The putative pre-16S rRNA nuclease of Burkholderia mallei presents a chemically mixed site, where leucines, prolines and a tryptophan lie among asparagines, aspartates and accessible backbone. An antibody Fv has to cover the nonpolar surface without leaving buried polar groups unpaired.

Target: MSAALSRDATLLAFDYGEKRIGVAVGNLLTRTARALVIVRNLNREHRFKAVGELIAEWKPDALVVGLPLHPDGAPHEMTQRAMRFGNQLNGRFNLPVSWVDERYSSVEARAGLRARGDAADRVDAEAARVILQQYLDGLPDHHEFN

Starting Fv: VH: QVQLQESGPGLVKPSETLSLTCTVSGFSISDHGWHWVRQAPGKGLEWLGVIFARERAFYNTPFTSRLTISVDTSKNQFSLKLSSVTAADTAVYYCARIENALVDHWGQGTLVTVSS VL: EIVLTQSPDFQSVTPKEKVTITCRASQSVLMILHWYQQKPDQSPKLLIKHASTLESGIPSRFSGSGSGTDFTLTINSLEAEDAATYYCQQTVQVPYTFGQGTKLEIK

In silico complex, binder last:
């Protein structure tokens, strides 16, 4: 992105779900994401306390939120909940939020976990990793030389 | 009641640094992100950059080498410095607040003219 | 960078008409697109957020639609005070960008 963002920025990404929120971490220097943890989505106070602890620990420069859509790109109820969650992240923690189309992220995450034999709880954190990796892969390369 | 007021010199010589300050009242500056946007006479809005908490700033691509946005939390102010200005930098400069990733409060704007 | 292209650049309109302004993005912005109104010698004002949600205090004759790359702002029954320049903006990712603007004037 900009020179300030593209250095060694740390990112957290979120796969918002009704019961669980998958979390991944990555940075712009390596352009590599990794699955981190899940946050139980018990109520507003609990989820934002848990997210706040992650933000305090990792000190991200920016946040990424997946936006679930119908296969044709139309919004549905989970789309609005994910948008509200991301807007609340911005308002509560004063960090920029970027949005990623997550129409295929759960399928990719499950396929990857079956190949590795990982536990089902890791599916949600892996979905967040896929979301963050899509974001990183979509960024322009600012290291080009003439 | 959030209020934003731009201040700074209205005239800047070519090749010098344009420096503006936005004074914020009604809210703590560290709780929100803050934009600078400009508008050349008769032209459209141009986003310059934004600063968030802990001085995390993001700039529009053409300005990454010339633009610095900074915060002074003790004065509840944020600032813009644009180096090496030319006549193309003549514009009305707005400061603005981000709430929920949206610009919802704008300053009145201040005209800065770049002229010999 | 995500480029937003508005159409038309300028439109001369009659009161009570339905007016449509479009914004096309160079890549998907999902529904994270907003519309602003700017009257002469005034600061911009937010009208529509997230493609279709009307901002508080904005008259119901304004509406927005679209997702992905193609978005529309509609004024169903134009009022004289709606003569202004209208801008779309994406905030799906930094750098945030505005469209070039659409100026509406009363005939």
């Amino acid at each position: 992105m900009s020179a300030a963002l593209s250095r060694d920025a740390t990112l957290l990404a979120f796969d918002y779900g009704e019961k669980r929120i998958g979390v991944a971490v990555g940075n712009l220097l390596t352009r590599t994401a990794r699955a981190l943890v899940i946050v139980r989505n018990l109520n507003r106070e609990h989820r934002f306390k848990a997210v706040g602890e992650l933000i305090a620990e990792w000190k991200p420069d920016a946040l990424v939120v997946g936006l679930p859509l119908h296969p044709d790109g139309a919004p549905h109820e989970m789309t609005q909940r994910a948008m509200r969650f991301g807007n609340q992240l911005n308002g509560r923690f004063n960090l920029p939020v970027s949005w990623v189309d997550e129409r295929y992220s759960s399928v990719e995450a499950r396929a990857g976990l079956r190949a590795r034999g990982d536990a089902a709880d890791r599916v949600d954190a892996e979905a967040a990793r896929v979301i963050l990796q899509q974001y990183l892969d979509g960024l322009p390369d600012h290291h080009e030389f003439n | 009641q959030v209020q934003l007021q731009e201040s700074g010199p209205g005239l800047v010589k070519p090749s010098e640094t344009l420096s503006l300050t936005c004074t914020v009242s009604g809210f703590s500056i560290s709780d929100h992100g803050w934009h600078w946007v400009r508008q050349a006479p008769g032209k459209g809005l141009e986003w310059l950059g934004v600063i968030f908490a802990r001085e995390r700033a993001f700039y529009n691509t053409p300005f990454t080498s010339r633009l610095t946005i900074s915060v002074d939390t003790s004065k509840n102010q944020f600032s813009l410095k644009l180096s090496s200005v030319t006549a193309a930098d003549t514009a009305v400069y707005y400061c603005a607040r981000i709430e929920n990733a949206l610009v919802d409060h704008w300053g009145q704007g201040t005209l800065v003219t770049v002229s010999s | 960078e995500i480029v937003l292209t508005q159409s038309p650049d300028f439109q001369s309109v009659t009161p009570k008409e339905k007016v449509t302004i479009t914004c096309r993005a160079s890549q998907s912005v999902l529904m994270i697109l907003h519309w602003y109104q700017q009257k002469p010698d005034q600061s911009p004002k937010l009208l529509i957020k997230h493609a279709s949600t009307l901002e508080s205090g904005i008259p119901s004759r304004f509406s927005g639609s679209g997702s992905g790359t193609d978005f529309t702002l509609t004024i169903n029954s134009l009022e004289a005070e709606d003569a202004a320049t209208y801008y779309c903006q994406q905030t799906v990712q930094v750098p945030y960008t505005f469209g070039q603007g659409t100026k509406l004037e009363i005939k």

The structures and outcomes here are computed rather than measured, so every effect on binding is a prediction. Numbering is sequential along each chain; binder residues are marked VH or VL, and unmarked residues belong to the target.

## Mutant 1: three CDRs

VH F52Y, VH A101Q and VL L30I together rank higher than the start and become the baseline. In CDR-H2, VH Tyr52 keeps Asn94 but trades Leu95 and Pro96 for a hydrogen bond to Asn90. In CDR-H3, VH Ala101 bonded to Asn90 through its backbone, whereas VH Gln101 reaches the backbone of Val97. VL Ile30, in CDR-L1, adds Val100 to its contacts with Leu67, Trp99 and Asp101. The pose shifts, losing some backbone bonds to Asn94, and the credit cannot be divided from this mutant alone.

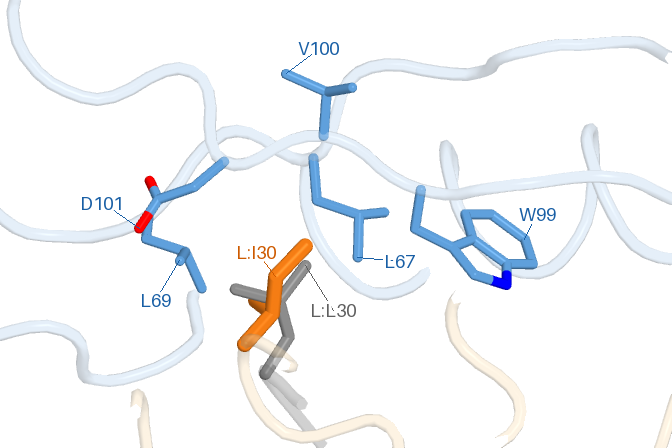
VL L30I beside Leu67, Trp99 and Val100, with the old side chain gray, the new one orange and target residues blue. The close-ups each come from a single predicted structure, whose polar contacts are dashed; the text follows the consensus of the predictions, so the two can differ.

## Mutant 2: redistributing aromatics

With VH Y52Q, VH F58V, VH Q101F and VL Q93N, the design ranks far lower. No reliable pose emerges, so only the old contacts can be read. The substitutions remove rings lying against Asn94 and Pro96 and the amide that bonds to Val97, any of which could matter.

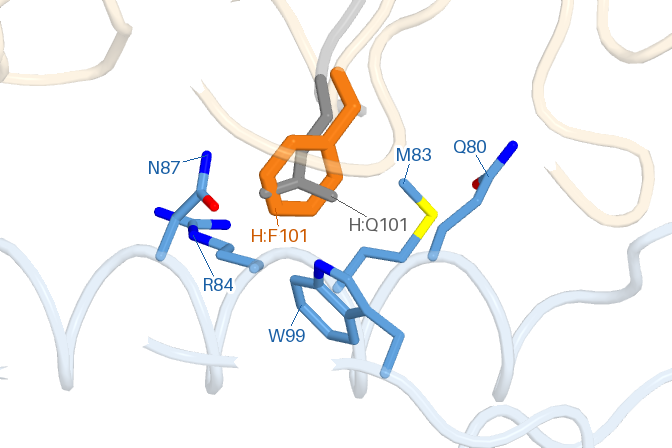
VH Q101F near Met83, Asn87 and Trp99, with the old binder laid onto the new pose.

## Mutant 3: an amide in CDR-L3

VL T91N alone ranks lower. Both side chains only graze Trp99. The pose shifts and several VH contacts rearrange, but the local contacts do not explain the loss.

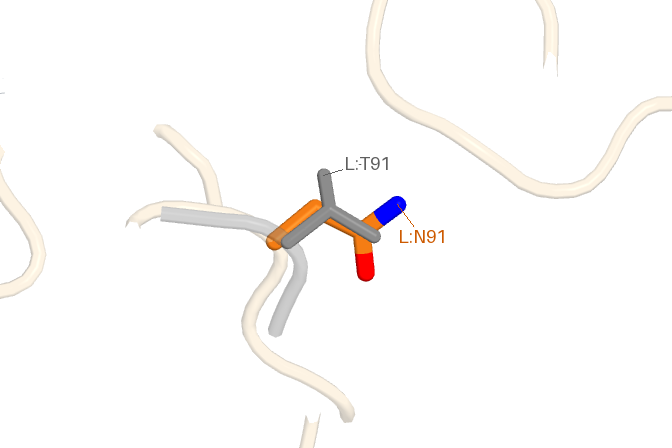
VL T91N, with no target residue close enough to draw.

## Mutant 4: the hydroxyl at VH 52

The reversion VH Y52F ranks lower than the baseline. The ring returns to Leu95 and Pro96 and the bond to Asn90 disappears, while CDR-H1 regains backbone bonds to Asn94 in a shifted pose. In this background, the hydroxyl seems worth more than the recovered contacts.

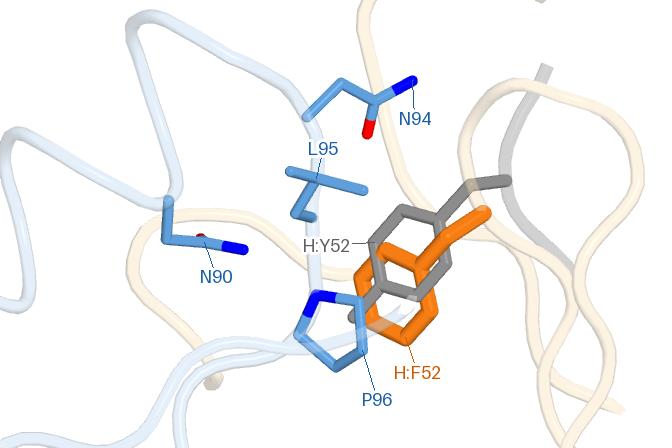
VH Y52F among Asn90, Asn94, Leu95 and Pro96, with the old binder superposed on the new pose.

## Mutant 5: CDR-H2 with CDR-H3

Combining VH Y52F, VH I98M and VH N100E gives a mutant that probably ranks lower. VH Phe52 keeps Asn94 but loses Asn90, which VH Met98 only brushes. VH Glu100 rests against Asn87 as the asparagine did. Neither CDR-H3 substitution appears to make up for the missing hydrogen bond.

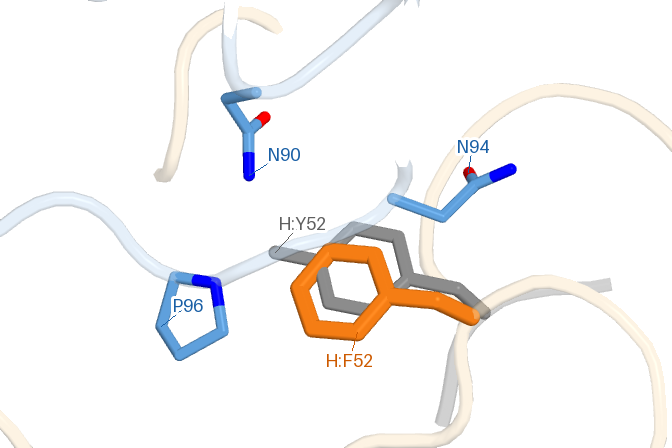
VH Y52F beside Asn90, Asn94 and Pro96.

## Mutant 6: two charges and a ring

VH Y52F, VH N100E and VL Q93R rank higher, and all three are carried forward. In CDR-L3, VL Gln93 hardly reached Ser98 and Tyr135, whereas the longer VL Arg93 lies against Tyr135, as arginine often does with aromatic rings. VH Glu100 stays on Asn87. As the pose shifts, VH Phe52 leaves Asn90 to cover Asn94, Leu95 and Pro96, and nearby backbone bonds to Asn94 form. Comparison with mutant 5 points to the arginine, although the two also differ at VH 98.

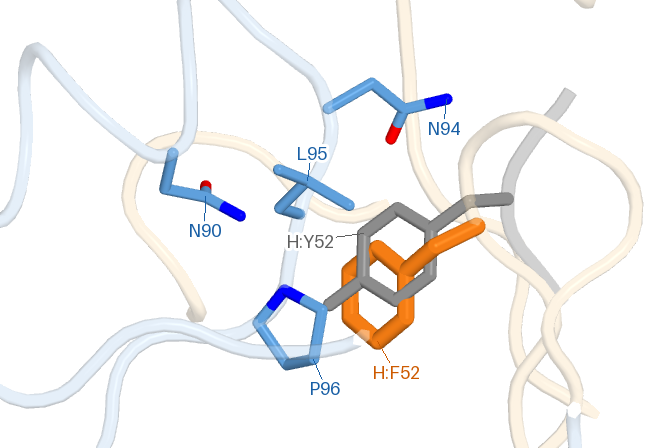
VH Y52F near Asn90, Asn94, Leu95 and Pro96, with the old binder laid onto the new pose.

## Mutant 7: mostly CDR-H2

The set VH E55G, VH A57T, VH F58Y and VH I98M ranks slightly higher and becomes the baseline. VH Tyr58 keeps Pro96, exchanges Phe145 for Leu5 and hydrogen-bonds to the backbone of Asp61. The others make glancing contact at most: VH Gly55 has no steady partner, VH Thr57 skims the target's N-terminus, and VH Met98 grazes Asn90. Backbone bonds to Asn94 are lost, perhaps offsetting part of the gain.

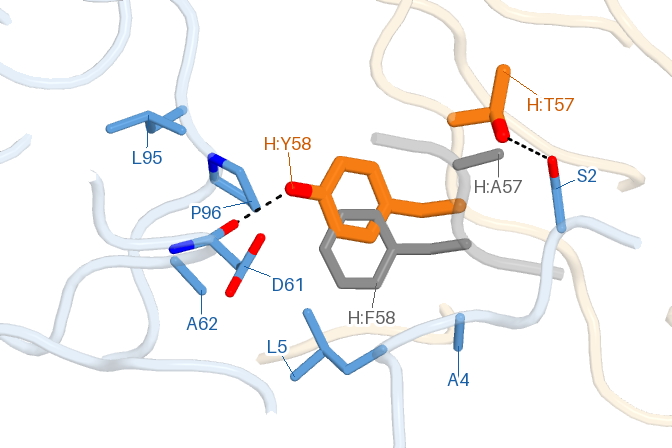
VH F58Y and VH A57T near Ser2, Leu5, Asp61 and Pro96.

## Mutant 8: branching in CDR-L1

On its own, VL M31L ranks slightly higher and is kept. The methionine loosely touched Leu67, Leu69, Pro75, Thr79 and Met83, while the leucine settles against Pro75. A shorter, less flexible hydrophobic side chain may cost less to hold in place.

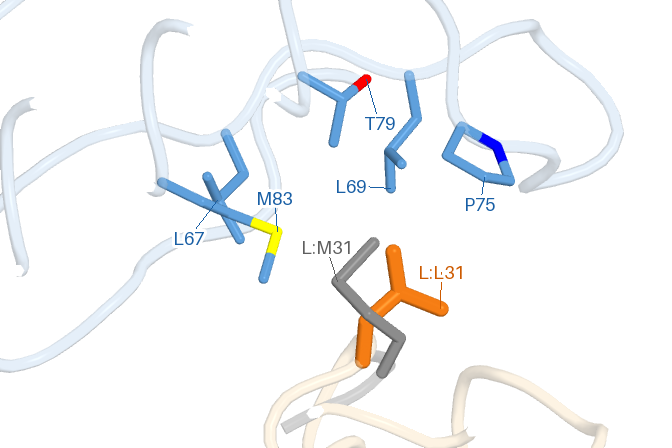
VL M31L amid Leu67, Leu69, Pro75, Thr79 and Met83.

## Mutant 9: CDR-H3 and CDR-L2

VH M98Q, VH Q101G and VL E55V rank far lower. VH Gln98 and the backbone of VH Gly101 both bond to Asn90, but the packing and hydrogen bond at Val97 are gone, and the pose shifts. VL 55 has no steady contact either way. Bonds to Asn90 may be a poor replacement for reaching Val97, and glycine could also loosen the loop.

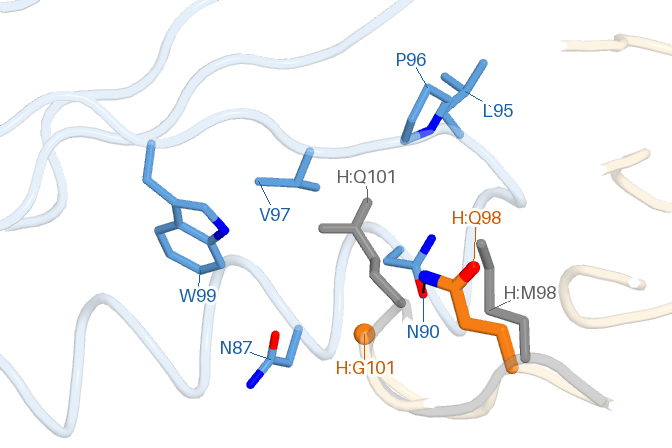
VH Q101G and VH M98Q near Asn87, Asn90 and Val97.

## Mutant 10: the hydroxyl at VH 58

The design ranks lower with VH Y58F alone. The ring still lies against Leu5 and Pro96, but it cannot bond to the backbone of Asp61, and the pose shifts. This isolates the hydroxyl and suggests that its hydrogen bond helps position CDR-H2.

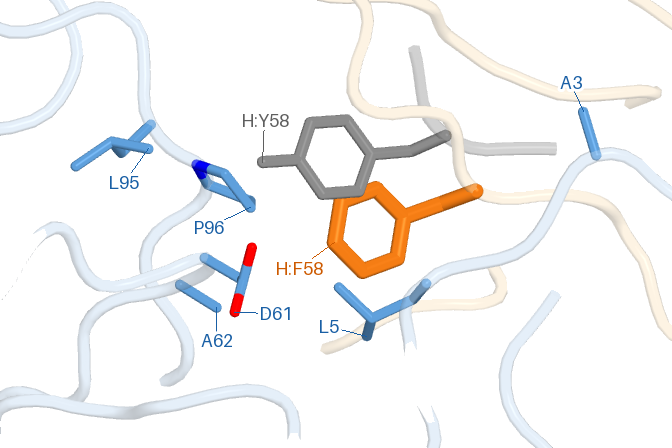
VH Y58F beside Leu5, Asp61 and Pro96.

## Mutant 11: a ring in CDR-L1

Together, VH E100N, VL I30L and VL L31F probably rank lower. The first two keep the same partners, while VL Phe31 spreads from Pro75 onto Leu67, Leu69, Thr79 and Met83. Wider coverage brings no predicted benefit in this combination, and the contacts do not show why.

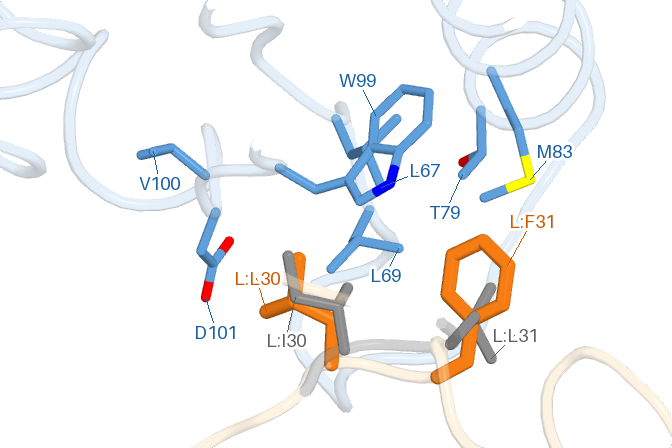
VL I30L and VL L31F near Leu67, Met83, Trp99 and Val100.

## Mutant 12: aliphatic replacements

The mutant carrying VH Y59M, VL V92I and VL Y96I ranks far lower. Its placement on the target is uncertain. In the baseline, VL Val92 lies against Trp99 and pairs with it backbone to backbone, an arrangement that extra bulk might disturb. The two tyrosines scarcely touch the target, but could support the Fv's own loops.

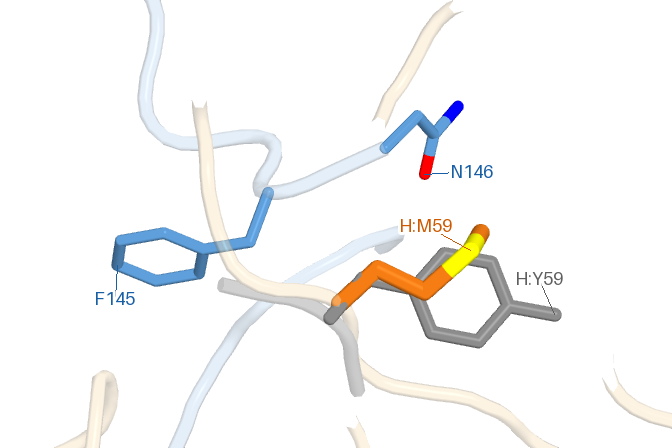
VH Y59M near Phe145 and Asn146, with the old binder superposed on the new pose.

## Mutant 13: amides and aromatics

VH H32N, VH E100Y, VH Q101N and VL I32F rank far lower than the baseline. There is no dependable pose to inspect. VH Asn101 may be too short to reach Val97, and the new rings may crowd Asn87 and Trp99, where VH Glu100 and VL Ile32 sat. VH His32 had only brushed Asn94.

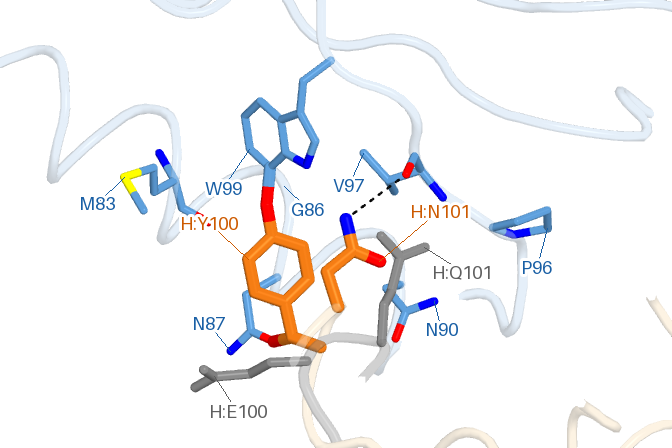
VH E100Y and VH Q101N near Asn87, Asn90, Val97 and Trp99.

## Mutant 14: revisiting three positions

With VH Y58F, VH Q101G and VL L31I, the Fv ranks far lower. The side-chain bonds to the backbones of Asp61 and Val97 both disappear. VH Gly101 bonds to Asn90 instead, and VL Ile31 touches Met83 as well as Pro75. The drop exceeds that of VH Y58F alone, plausibly because of the glycine, though the VL substitution could contribute.

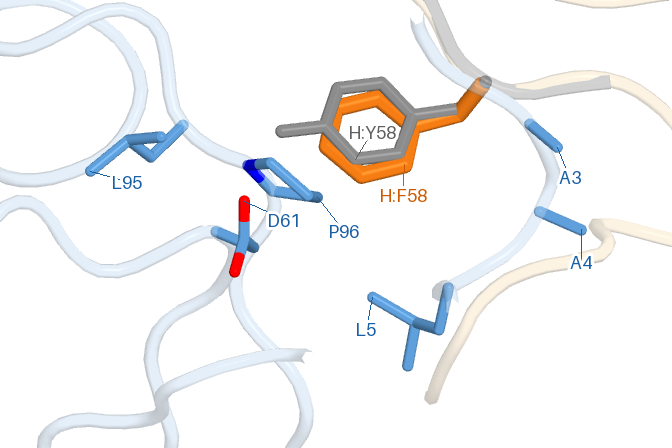
VH Y58F near Leu5, Asp61, Leu95 and Pro96.

## The final design

The best design is mutant 8, which ranks far higher than the start and has a confidently predicted interface. It carries VH E55G, A57T, F58Y, I98M, N100E and A101Q, with VL L30I, M31L and Q93R.

Final Fv: VH: QVQLQESGPGLVKPSETLSLTCTVSGFSISDHGWHWVRQAPGKGLEWLGVIFARGRTYYNTPFTSRLTISVDTSKNQFSLKLSSVTAADTAVYYCARMEEQLVDHWGQGTLVTVSS VL: EIVLTQSPDFQSVTPKEKVTITCRASQSVILILHWYQQKPDQSPKLLIKHASTLESGIPSRFSGSGSGTDFTLTINSLEAEDAATYYCQQTVRVPYTFGQGTKLEIK

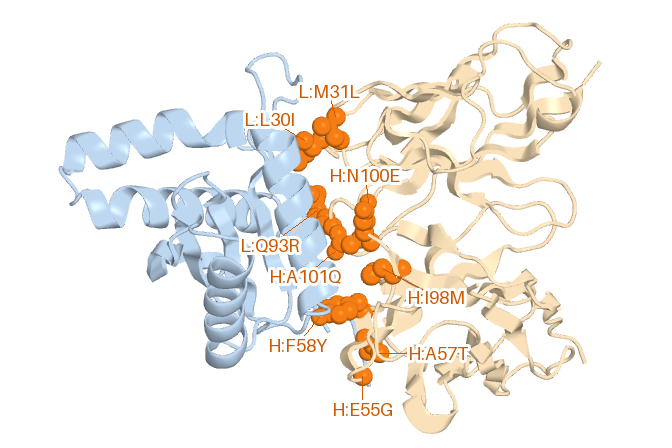
The final complex, with the target pale blue, the binder pale orange and side chains that differ from the start as orange spheres.

The predictions favor side chains that pack against the target while bonding to its backbone: tyrosine at VH 58 for Asp61, and glutamine at VH 101 for Val97. The tyrosine is supported by a single substitution. Every mutant replacing the glutamine ranks far lower, though each carries other changes.

Around these, the models favor an aromatic ring at VH 52 beside Asn94; tyrosine wins the direct comparison, although the final design has phenylalanine. Aliphatic residues at VL 30, 31, 32 and 92 cover the surface around Trp99 and Pro75. VH Arg56 forms a salt bridge with Asp61, and VL Arg93 lies against Ser98 and Tyr135.

The predictions argue against removing the VH 58 hydroxyl, shortening VH 101 or placing asparagine at VL 91. More tentatively, since the evidence comes from combined substitutions, they also discourage added bulk at VL 31, 32 and 92.